The target was a class F sortase from Nocardioides gansuensis.

Target sequence: MSRGTPARVEGPTQALDPAGSPTVAASPSSRSFGPPLVSSGPRHHLPAGPPLHVAVPSLGLAAHVVPVSADGRTLNPPGDPGVLGWWVGGAWAGAGRGSALVTGHTVHAGGGALDDLERIRPGAQVQVRTTRGQIDYVVTDVAVLGKEEIARRAPELFSQEVAGRLVLVTCEDWDGEGYRSNVVVTARPRR

Starting binder sequence: MSEFVYMAEITDSETGEVYAYFAFKTKNGNYFIIVSDEDGKKTILNLSKEDFDKIVAELKKLQ

Folding the sequences together gives this model.
């Protein structure tokens, strides 16, 4: 029997309740809040779902994905640096609207799931597996940003009011040295 | 930091709608539960440990 407990290797993550997403319990049979801005995708029949695995063949990158919640406005990857985190408040992979936000560590000594992400180029393939199948994405944008710039551009970079896309983002890892830039990769399903 | 505990994919047997269920345990020992669908609709419950245990106990009676 394998050891199923995910290991956490990073220092403490902040625990915040999800107060930034106030909840009104809605009847399951009531069906939309206002006009359907973001819910009905176009004519895709992608195998949409929460992402379970991400691969970037050009980088030899492959990692499992687990769901994560935000602490206030902060999205932290899982404690295991080799595992990615998908924000449960964002879109499913393959959804017709919104950003599926997947975050991961970089680690100077190695072992971070996104260690080589900054080497990705537009046009590269990203493969995401859900319970329904595989979605092939093509990278459309790569940005290497400092903390101030990512904060300034966050509404654009992580918007949920966009055509369906995948966003991979490195989480800044502290290893006793200075701060590092974040890499933000945007990808869209390949037609 | 809330700790991820469990996820399931659930299909409503009457409508065929697919939902993803996720549960997190908060540092206070309470639970954050979110259910989402492909259209981006989300339902969130913040449950005390006491209410969570009660719901689990009642659901086990259905087995």
């Amino acid at each position: 029997m394998s050891r199923g407990t995910p290991a956490r290797v990073e220092g403490p993550t902040q625990a915040l309740d999800p107060a930034g997403s106030p909840t009104v319990a809605a009847s399951p049979s009531s069906r939309s809040f206002g006009p359907p801005l973001v819910s009905s995708g176009p004519r895709h029949h992608l195998p949409a779902g929460p992402p379970l695995h991400v691969a970037v063949p050009s980088l030899g990158l492959a990692a499992h994905v687990v769901p994560v919640s935000a602490d206030g406005r902060t999205l932290n990857p899982p404690g295991d640096p080799g595992v990615l985190g998908w924000w449960v408040g964002g879109a499913w992979a393959g959804a017709g609207r919104g950003s599926a936000l997947v975050t991961g560590h970089t680690v100077h000594a190695g072992g971070g799931a996104l260690d080589d992400l900054e080497r990705i180029r537009p046009g590269a393939q990203v493969q995401v597996r859900t319970t329904r199948g595989q979605i092939d994405y093509v990278v459309t944008d790569v940005a290497v940003l400092g903390k101030e710039e990512i904060a300034r551009r966050a509404p654009e970079l992580f918007s949920q009011e966009v055509a369906g896309r995948l966003v991979l983002v490195t989480c800044e890892d502290w290893d006793g040295e200075g701060y590092r830039s974040n890499v933000v990769v945007t990808a869209r399903p390949r037609r | 930091m809330s700790e991820f505990v469990y996820m399931a994919e659930i299909t409503d047997s009457e409508t065929g709608e697919v939902y993803a269920y996720f549960a997190f345990k908060t540092k206070n020992g309470n639970y954050f539960i979110i259910v989402s669908d492909e259209d981006g609709k989300k339902t969130i419950l913040n449950l005390s440990k006491e209410d969570f245990d009660k719901i689990v106990a009642e659901l086990k009676k259905l087995q």

All structures and binding effects described here, however plausible, were predicted rather than measured.

## Variant 1: position 20

Changing the binder's alanine 20 to glutamine made the predicted binding outlook much worse. Ala20, on the second strand, had rested against the target's Pro50 and Trp92. The variant could not be placed reliably, perhaps because a long polar side chain did not fit where a methyl group had.

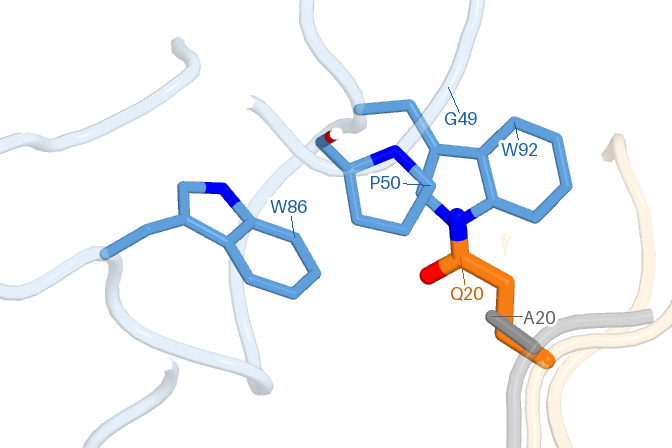
Alanine 20 to glutamine near target Pro50 and Trp92, with the old side chain gray, the new one orange and target residues blue. In every panel, a dashed line is a polar contact in that particular model; only those that persist from model to model count as bonds in the text.

## Variant 2: positions 1 and 9

Methionine 1 to asparagine with glutamate 9 to valine greatly helped predicted binding, and both entered the baseline. Glu9, on the first strand, had hydrogen-bonded to target Thr131 and formed a salt bridge with Arg132. Val9 instead packed against Pro50 and Thr131, suggesting that this spot suited a compact nonpolar group. The binder shifted, and its Glu38 took over the salt bridge. Position 1 only grazed the target before and after, but the two effects were not separated.

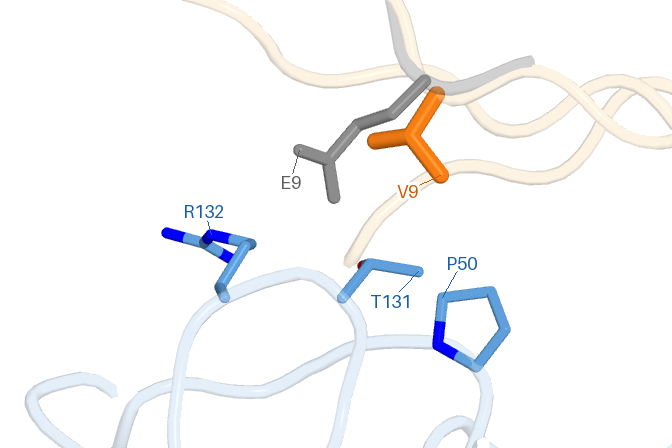
Glutamate 9 to valine beside target Pro50, Thr131 and Arg132.

## Variant 3: positions 4 and 36

Taken together, phenylalanine 4 to methionine and serine 36 to tryptophan were predicted to bind far less tightly than the baseline. Phe4 had lain against target Pro67, while Ser36 had hydrogen-bonded to target Trp92. No dependable complex emerged. Losing the ring at position 4 or crowding position 36 could have been responsible.

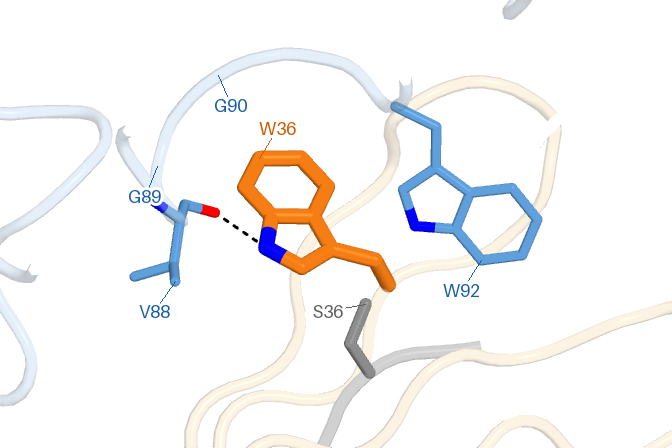
Serine 36 to tryptophan near target Val88, Gly89, Gly90 and Trp92.

## Variant 4: positions 7 and 42

For the binder carrying methionine 7 to threonine and lysine 42 to tryptophan, modelled association was strongly disfavored. Met7 had packed against target Pro50, and Lys42 had hydrogen-bonded to the target backbone at Val88 and Gly90. The new arrangement was uncertain, but threonine has less reach than methionine, and tryptophan lacks lysine's flexible, charged tip.

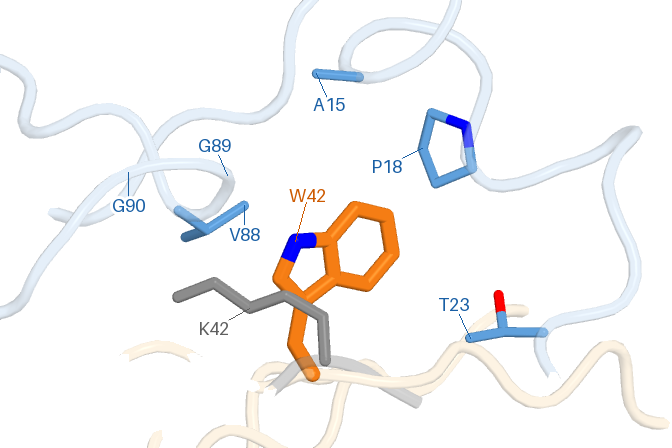
Lysine 42 to tryptophan near target Val88, Gly89 and Gly90.

## Variant 5: position 46

When asparagine 46 was changed to aspartate, predicted binding stayed about the same, and the baseline was kept. Asn46, on the fourth strand, had only brushed target Pro18, and Asp46 found no lasting partner. This peripheral position apparently had little to lose.

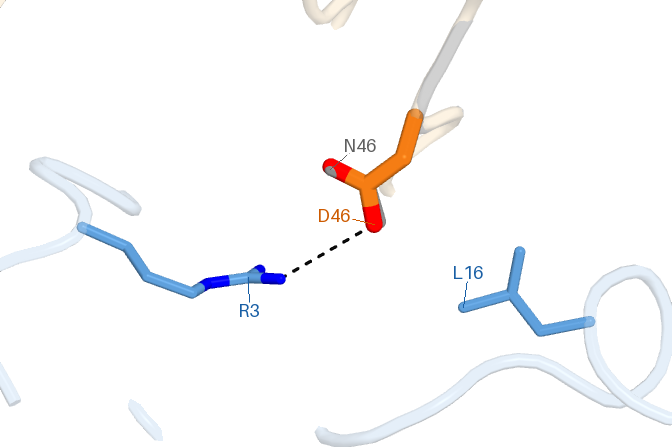
Asparagine 46 to aspartate, with target Arg3 and Leu16.

## Variant 6: positions 2, 22 and 46

Relative to the baseline, serine 2 to threonine, phenylalanine 22 to tryptophan and asparagine 46 to methionine together gave far worse predicted binding. Ser2 and Asn46 had been marginal, whereas Phe22 had nestled among the target's Pro50, Pro67, Trp86 and Val88. An oversized ring there was the likeliest cause, though it was not tested alone and the complex could not be modelled with confidence.

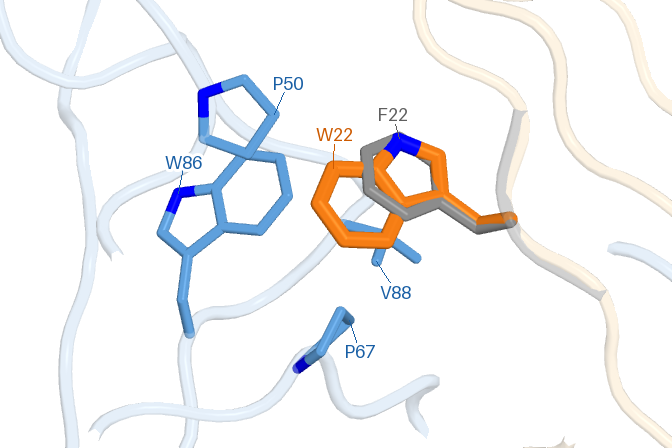
Phenylalanine 22 to tryptophan among target Pro50, Pro67, Trp86 and Val88.

## Variant 7: positions 4, 9 and 22

With phenylalanine 4 to leucine, valine 9 to asparagine and phenylalanine 22 to leucine, the predicted outlook was strongly negative. All three original side chains had packed against target Pro50 or Pro67, and the variant had no trustworthy placement. Aromatic faces stack well on proline rings, so losing them, or making position 9 polar, plausibly undermined the interface.

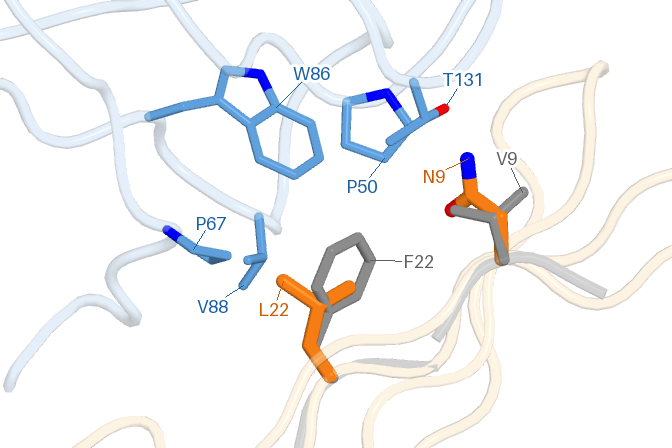
Phenylalanine 22 to leucine and valine 9 to asparagine near target Pro50, Pro67, Trp86, Val88 and Thr131.

## Variant 8: position 37

The aspartate 37 to threonine substitution helped predicted binding and joined the baseline. Both side chains, on the third strand, merely skimmed target Trp92, so direct contacts did not explain the gain. As the binder shifted, its Glu38 reached target Ala95, while its Ser36 stopped packing against Trp92. Threonine's preference for strands may have contributed.

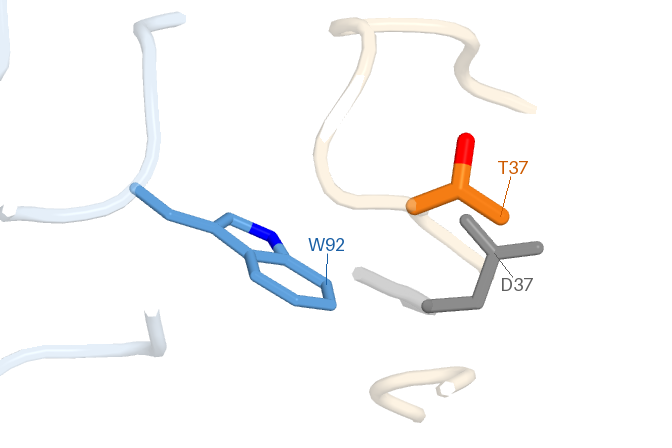
Aspartate 37 to threonine near target Trp92.

## Variant 9: position 24

On its own, phenylalanine 24 to methionine was predicted to bind much less tightly than the baseline. Phe24, on the second strand, had covered target Pro67, Val68, Ser69 and Val88. Met24 kept Val68 and Ser69 but lost Pro67 and Val88. Hydrophobicity alone seemed insufficient, and the broad ring was probably needed to span this surface.

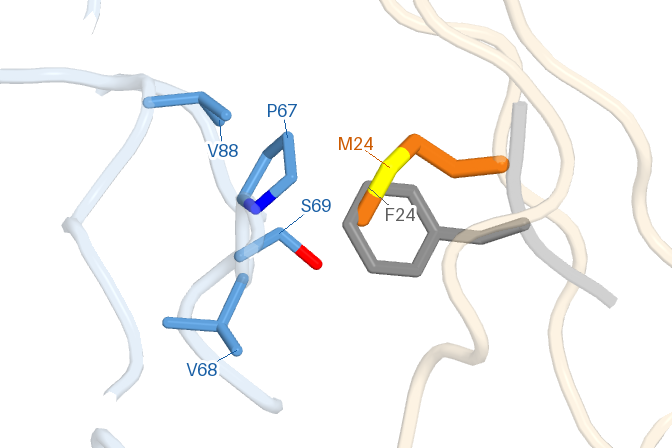
Phenylalanine 24 to methionine against target Pro67, Val68, Ser69 and Val88.

## Variant 10: positions 26, 28 and 42

For the binder carrying threonine 26 to serine, asparagine 28 to lysine and lysine 42 to arginine, predicted association was favored, and all three were carried forward. Ser26 and Lys28 came into slight contact with target Asp71. Arg42 hydrogen-bonded to the target backbone at Gly89, where Lys42 had used Gly90. The binder's Asn1 also settled against target Ser69 and Asn76, hydrogen-bonding to the latter's backbone. No single substitution could be credited.

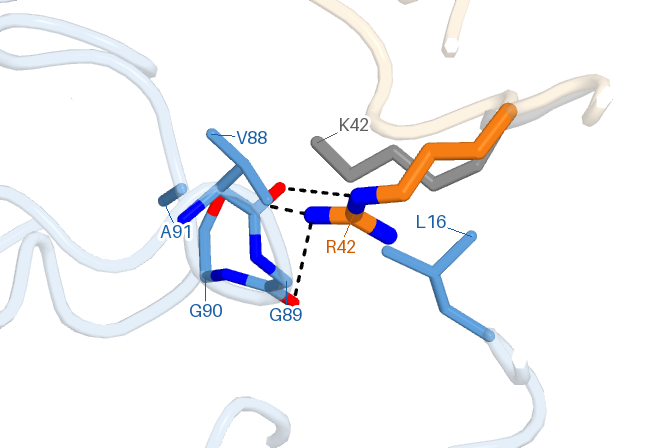
Lysine 42 to arginine beside target Val88, Gly89 and Gly90.

## Variant 11: positions 30 and 46

When asparagine 30 to lysine and asparagine 46 to aspartate were applied, predicted binding was essentially unchanged, and neither was kept. Position 30 stayed clear of the target. Asp46 traded faint contacts with target Pro18 and Gly20 for a salt bridge to target Arg8. Exposed salt bridges often add little, since water competes for both charges.

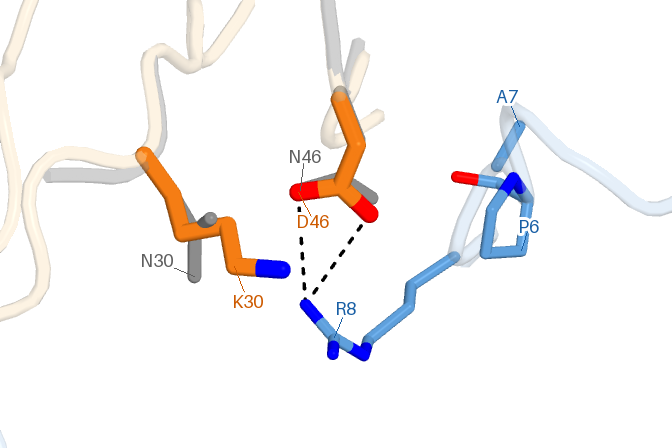
Asparagine 46 to aspartate and asparagine 30 to lysine, with target Pro6, Ala7 and Arg8.

## Variant 12: positions 1 and 4

Relative to the baseline, asparagine 1 to aspartate with phenylalanine 4 to proline was expected to bind far worse. Asp1 gave up the hold on target Ser69 and Asn76 and sat near the like charge of Asp71. Pro4 scarcely reached target Pro67, where Phe4 had packed. The binder's Ser2 and Lys27 also lost backbone hydrogen bonds to the target. Repulsion and lost packing may both have mattered.

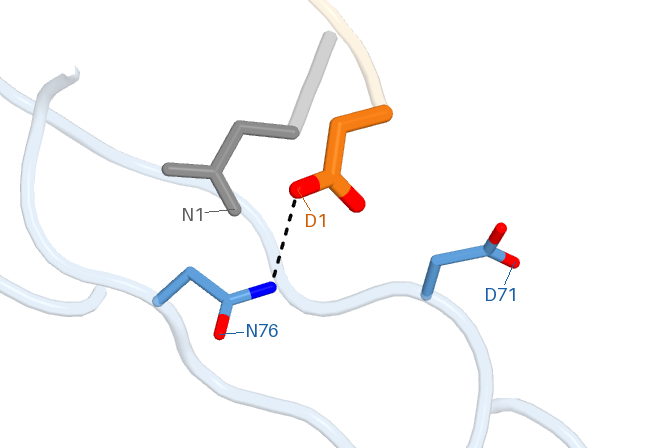
Asparagine 1 to aspartate near target Asp71 and Asn76.

## Variant 13: positions 27 and 38

For lysine 27 to alanine with glutamate 38 to valine, both in loops, the predicted outlook was negative. Lys27 had packed against target Asp71 and hydrogen-bonded to it through the backbone, while Ala27 hardly met it. Val38 kept target Trp92 but lost Ala48, Ala95 and the Arg132 salt bridge. Both loops may have benefited from long, charged side chains.

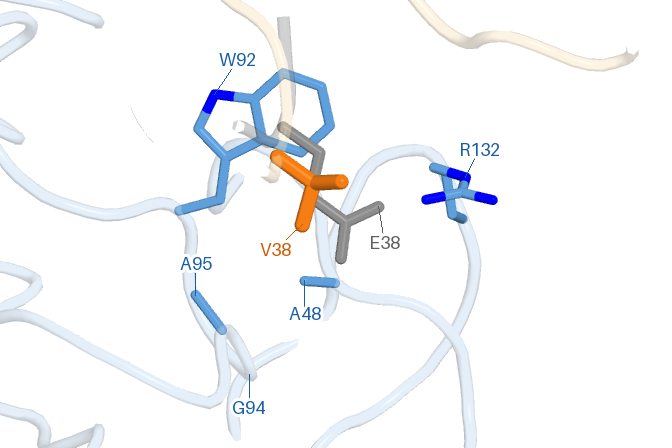
Glutamate 38 to valine near target Ala48, Trp92, Ala95 and Arg132.

## Variant 14: positions 30, 46 and 55

Combining asparagine 30 to lysine, asparagine 46 to aspartate and isoleucine 55 to methionine was neutral for predicted binding, so the baseline stood. Position 55, in the helix, stayed off the target, as did position 30. Asp46 formed no salt bridge this time, casting doubt on the earlier one.

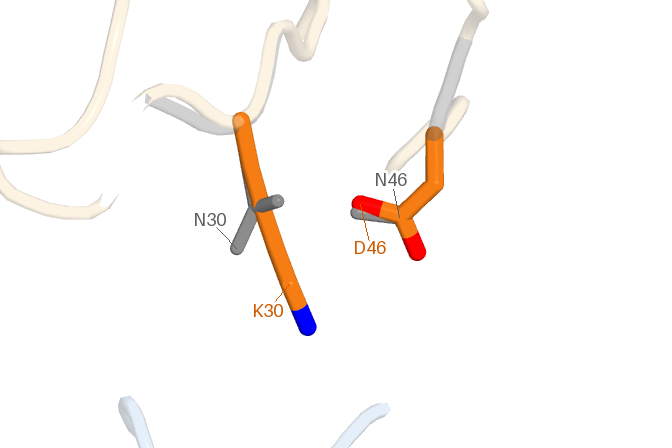
Asparagine 46 to aspartate and asparagine 30 to lysine, with no target residue close enough to draw.

## Variant 15: positions 28 and 32

Taken as a pair, lysine 28 to asparagine and phenylalanine 32 to tyrosine were predicted to bind about as tightly as the baseline, and were not adopted. Position 28 lost its slight contact with target Asp71. Tyr32, on the third strand, exchanged packing against target Pro18 for a hydrogen bond to Ser69, possibly an even trade.

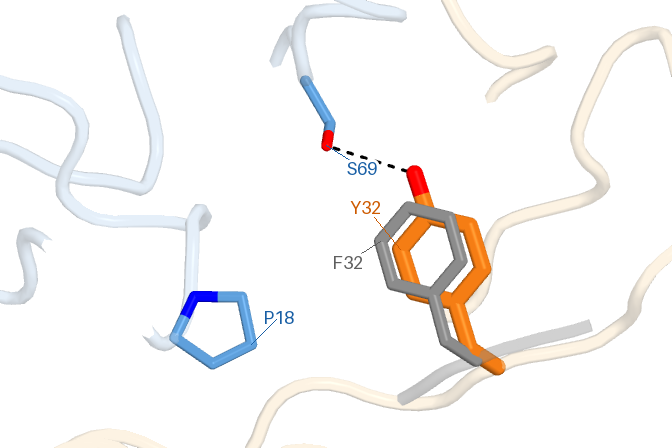
Phenylalanine 32 to tyrosine near target Pro18 and Ser69.

## Variant 16: position 32

For the binder carrying phenylalanine 32 to histidine, modelled association was heavily disfavored. His32 left target Pro18 and only brushed Ser69, and the binder's Asn1 lost its hold on target Ser69 and Asn76. Unlike tyrosine, this smaller polar ring seemed to offer nothing in place of the lost packing.

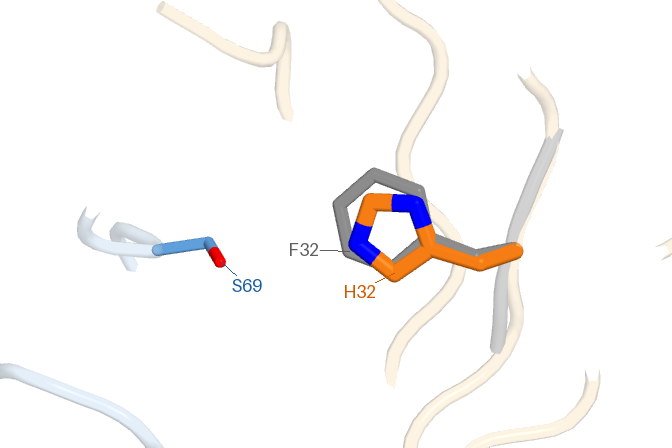
Phenylalanine 32 to histidine near target Ser69.

## What the target wanted

The best design was variant 10, with a confidently modelled interface and far better predicted binding than the start. It carried Asn1, Val9, Ser26, Lys28, Thr37 and Arg42.

Final binder sequence: NSEFVYMAVITDSETGEVYAYFAFKSKKGNYFIIVSTEDGKRTILNLSKEDFDKIVAELKKLQ

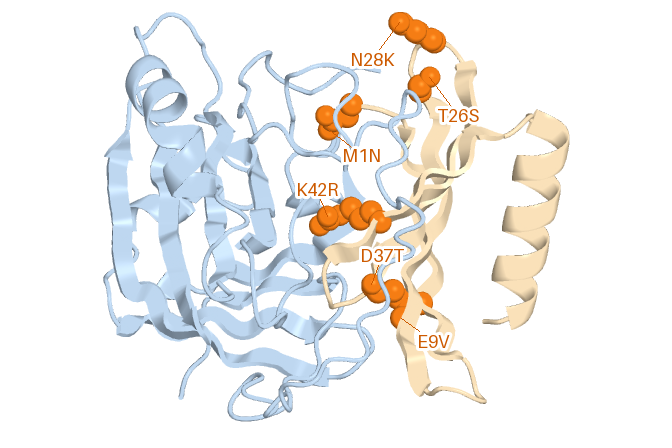
The final complex, with the target pale blue, the binder pale orange and side chains that differ from the start as orange spheres.

The predictions favored a nonpolar sheet face over the target's Pro50, Pro67, Trp86, Val88 and Trp92. On the binder, that meant phenylalanine at 22 and 24, a small residue at 20, and phenylalanine or tyrosine at 32. Phe4, Met7 and Val9 extended this face, though none was tested alone.

Around the rim, the favored design paired binder Asn1 with target Asn76, Lys27 with Asp71, Ser36 with Trp92, Glu38 with Arg132, and Arg42 with the Gly89 backbone. Threonine was preferred to aspartate at binder position 37, while the substitutions tried at 30 and 55, and aspartate at 46, made little difference.

The clearest things to avoid in the binder were glutamine at 20, methionine at 24 and histidine at 32. Combined substitutions also argued, less directly, against replacing Phe4 or Phe22, putting tryptophan at 36 or 42, shortening the side chains at 27 and 38, or placing negative charge beside the target's Asp71.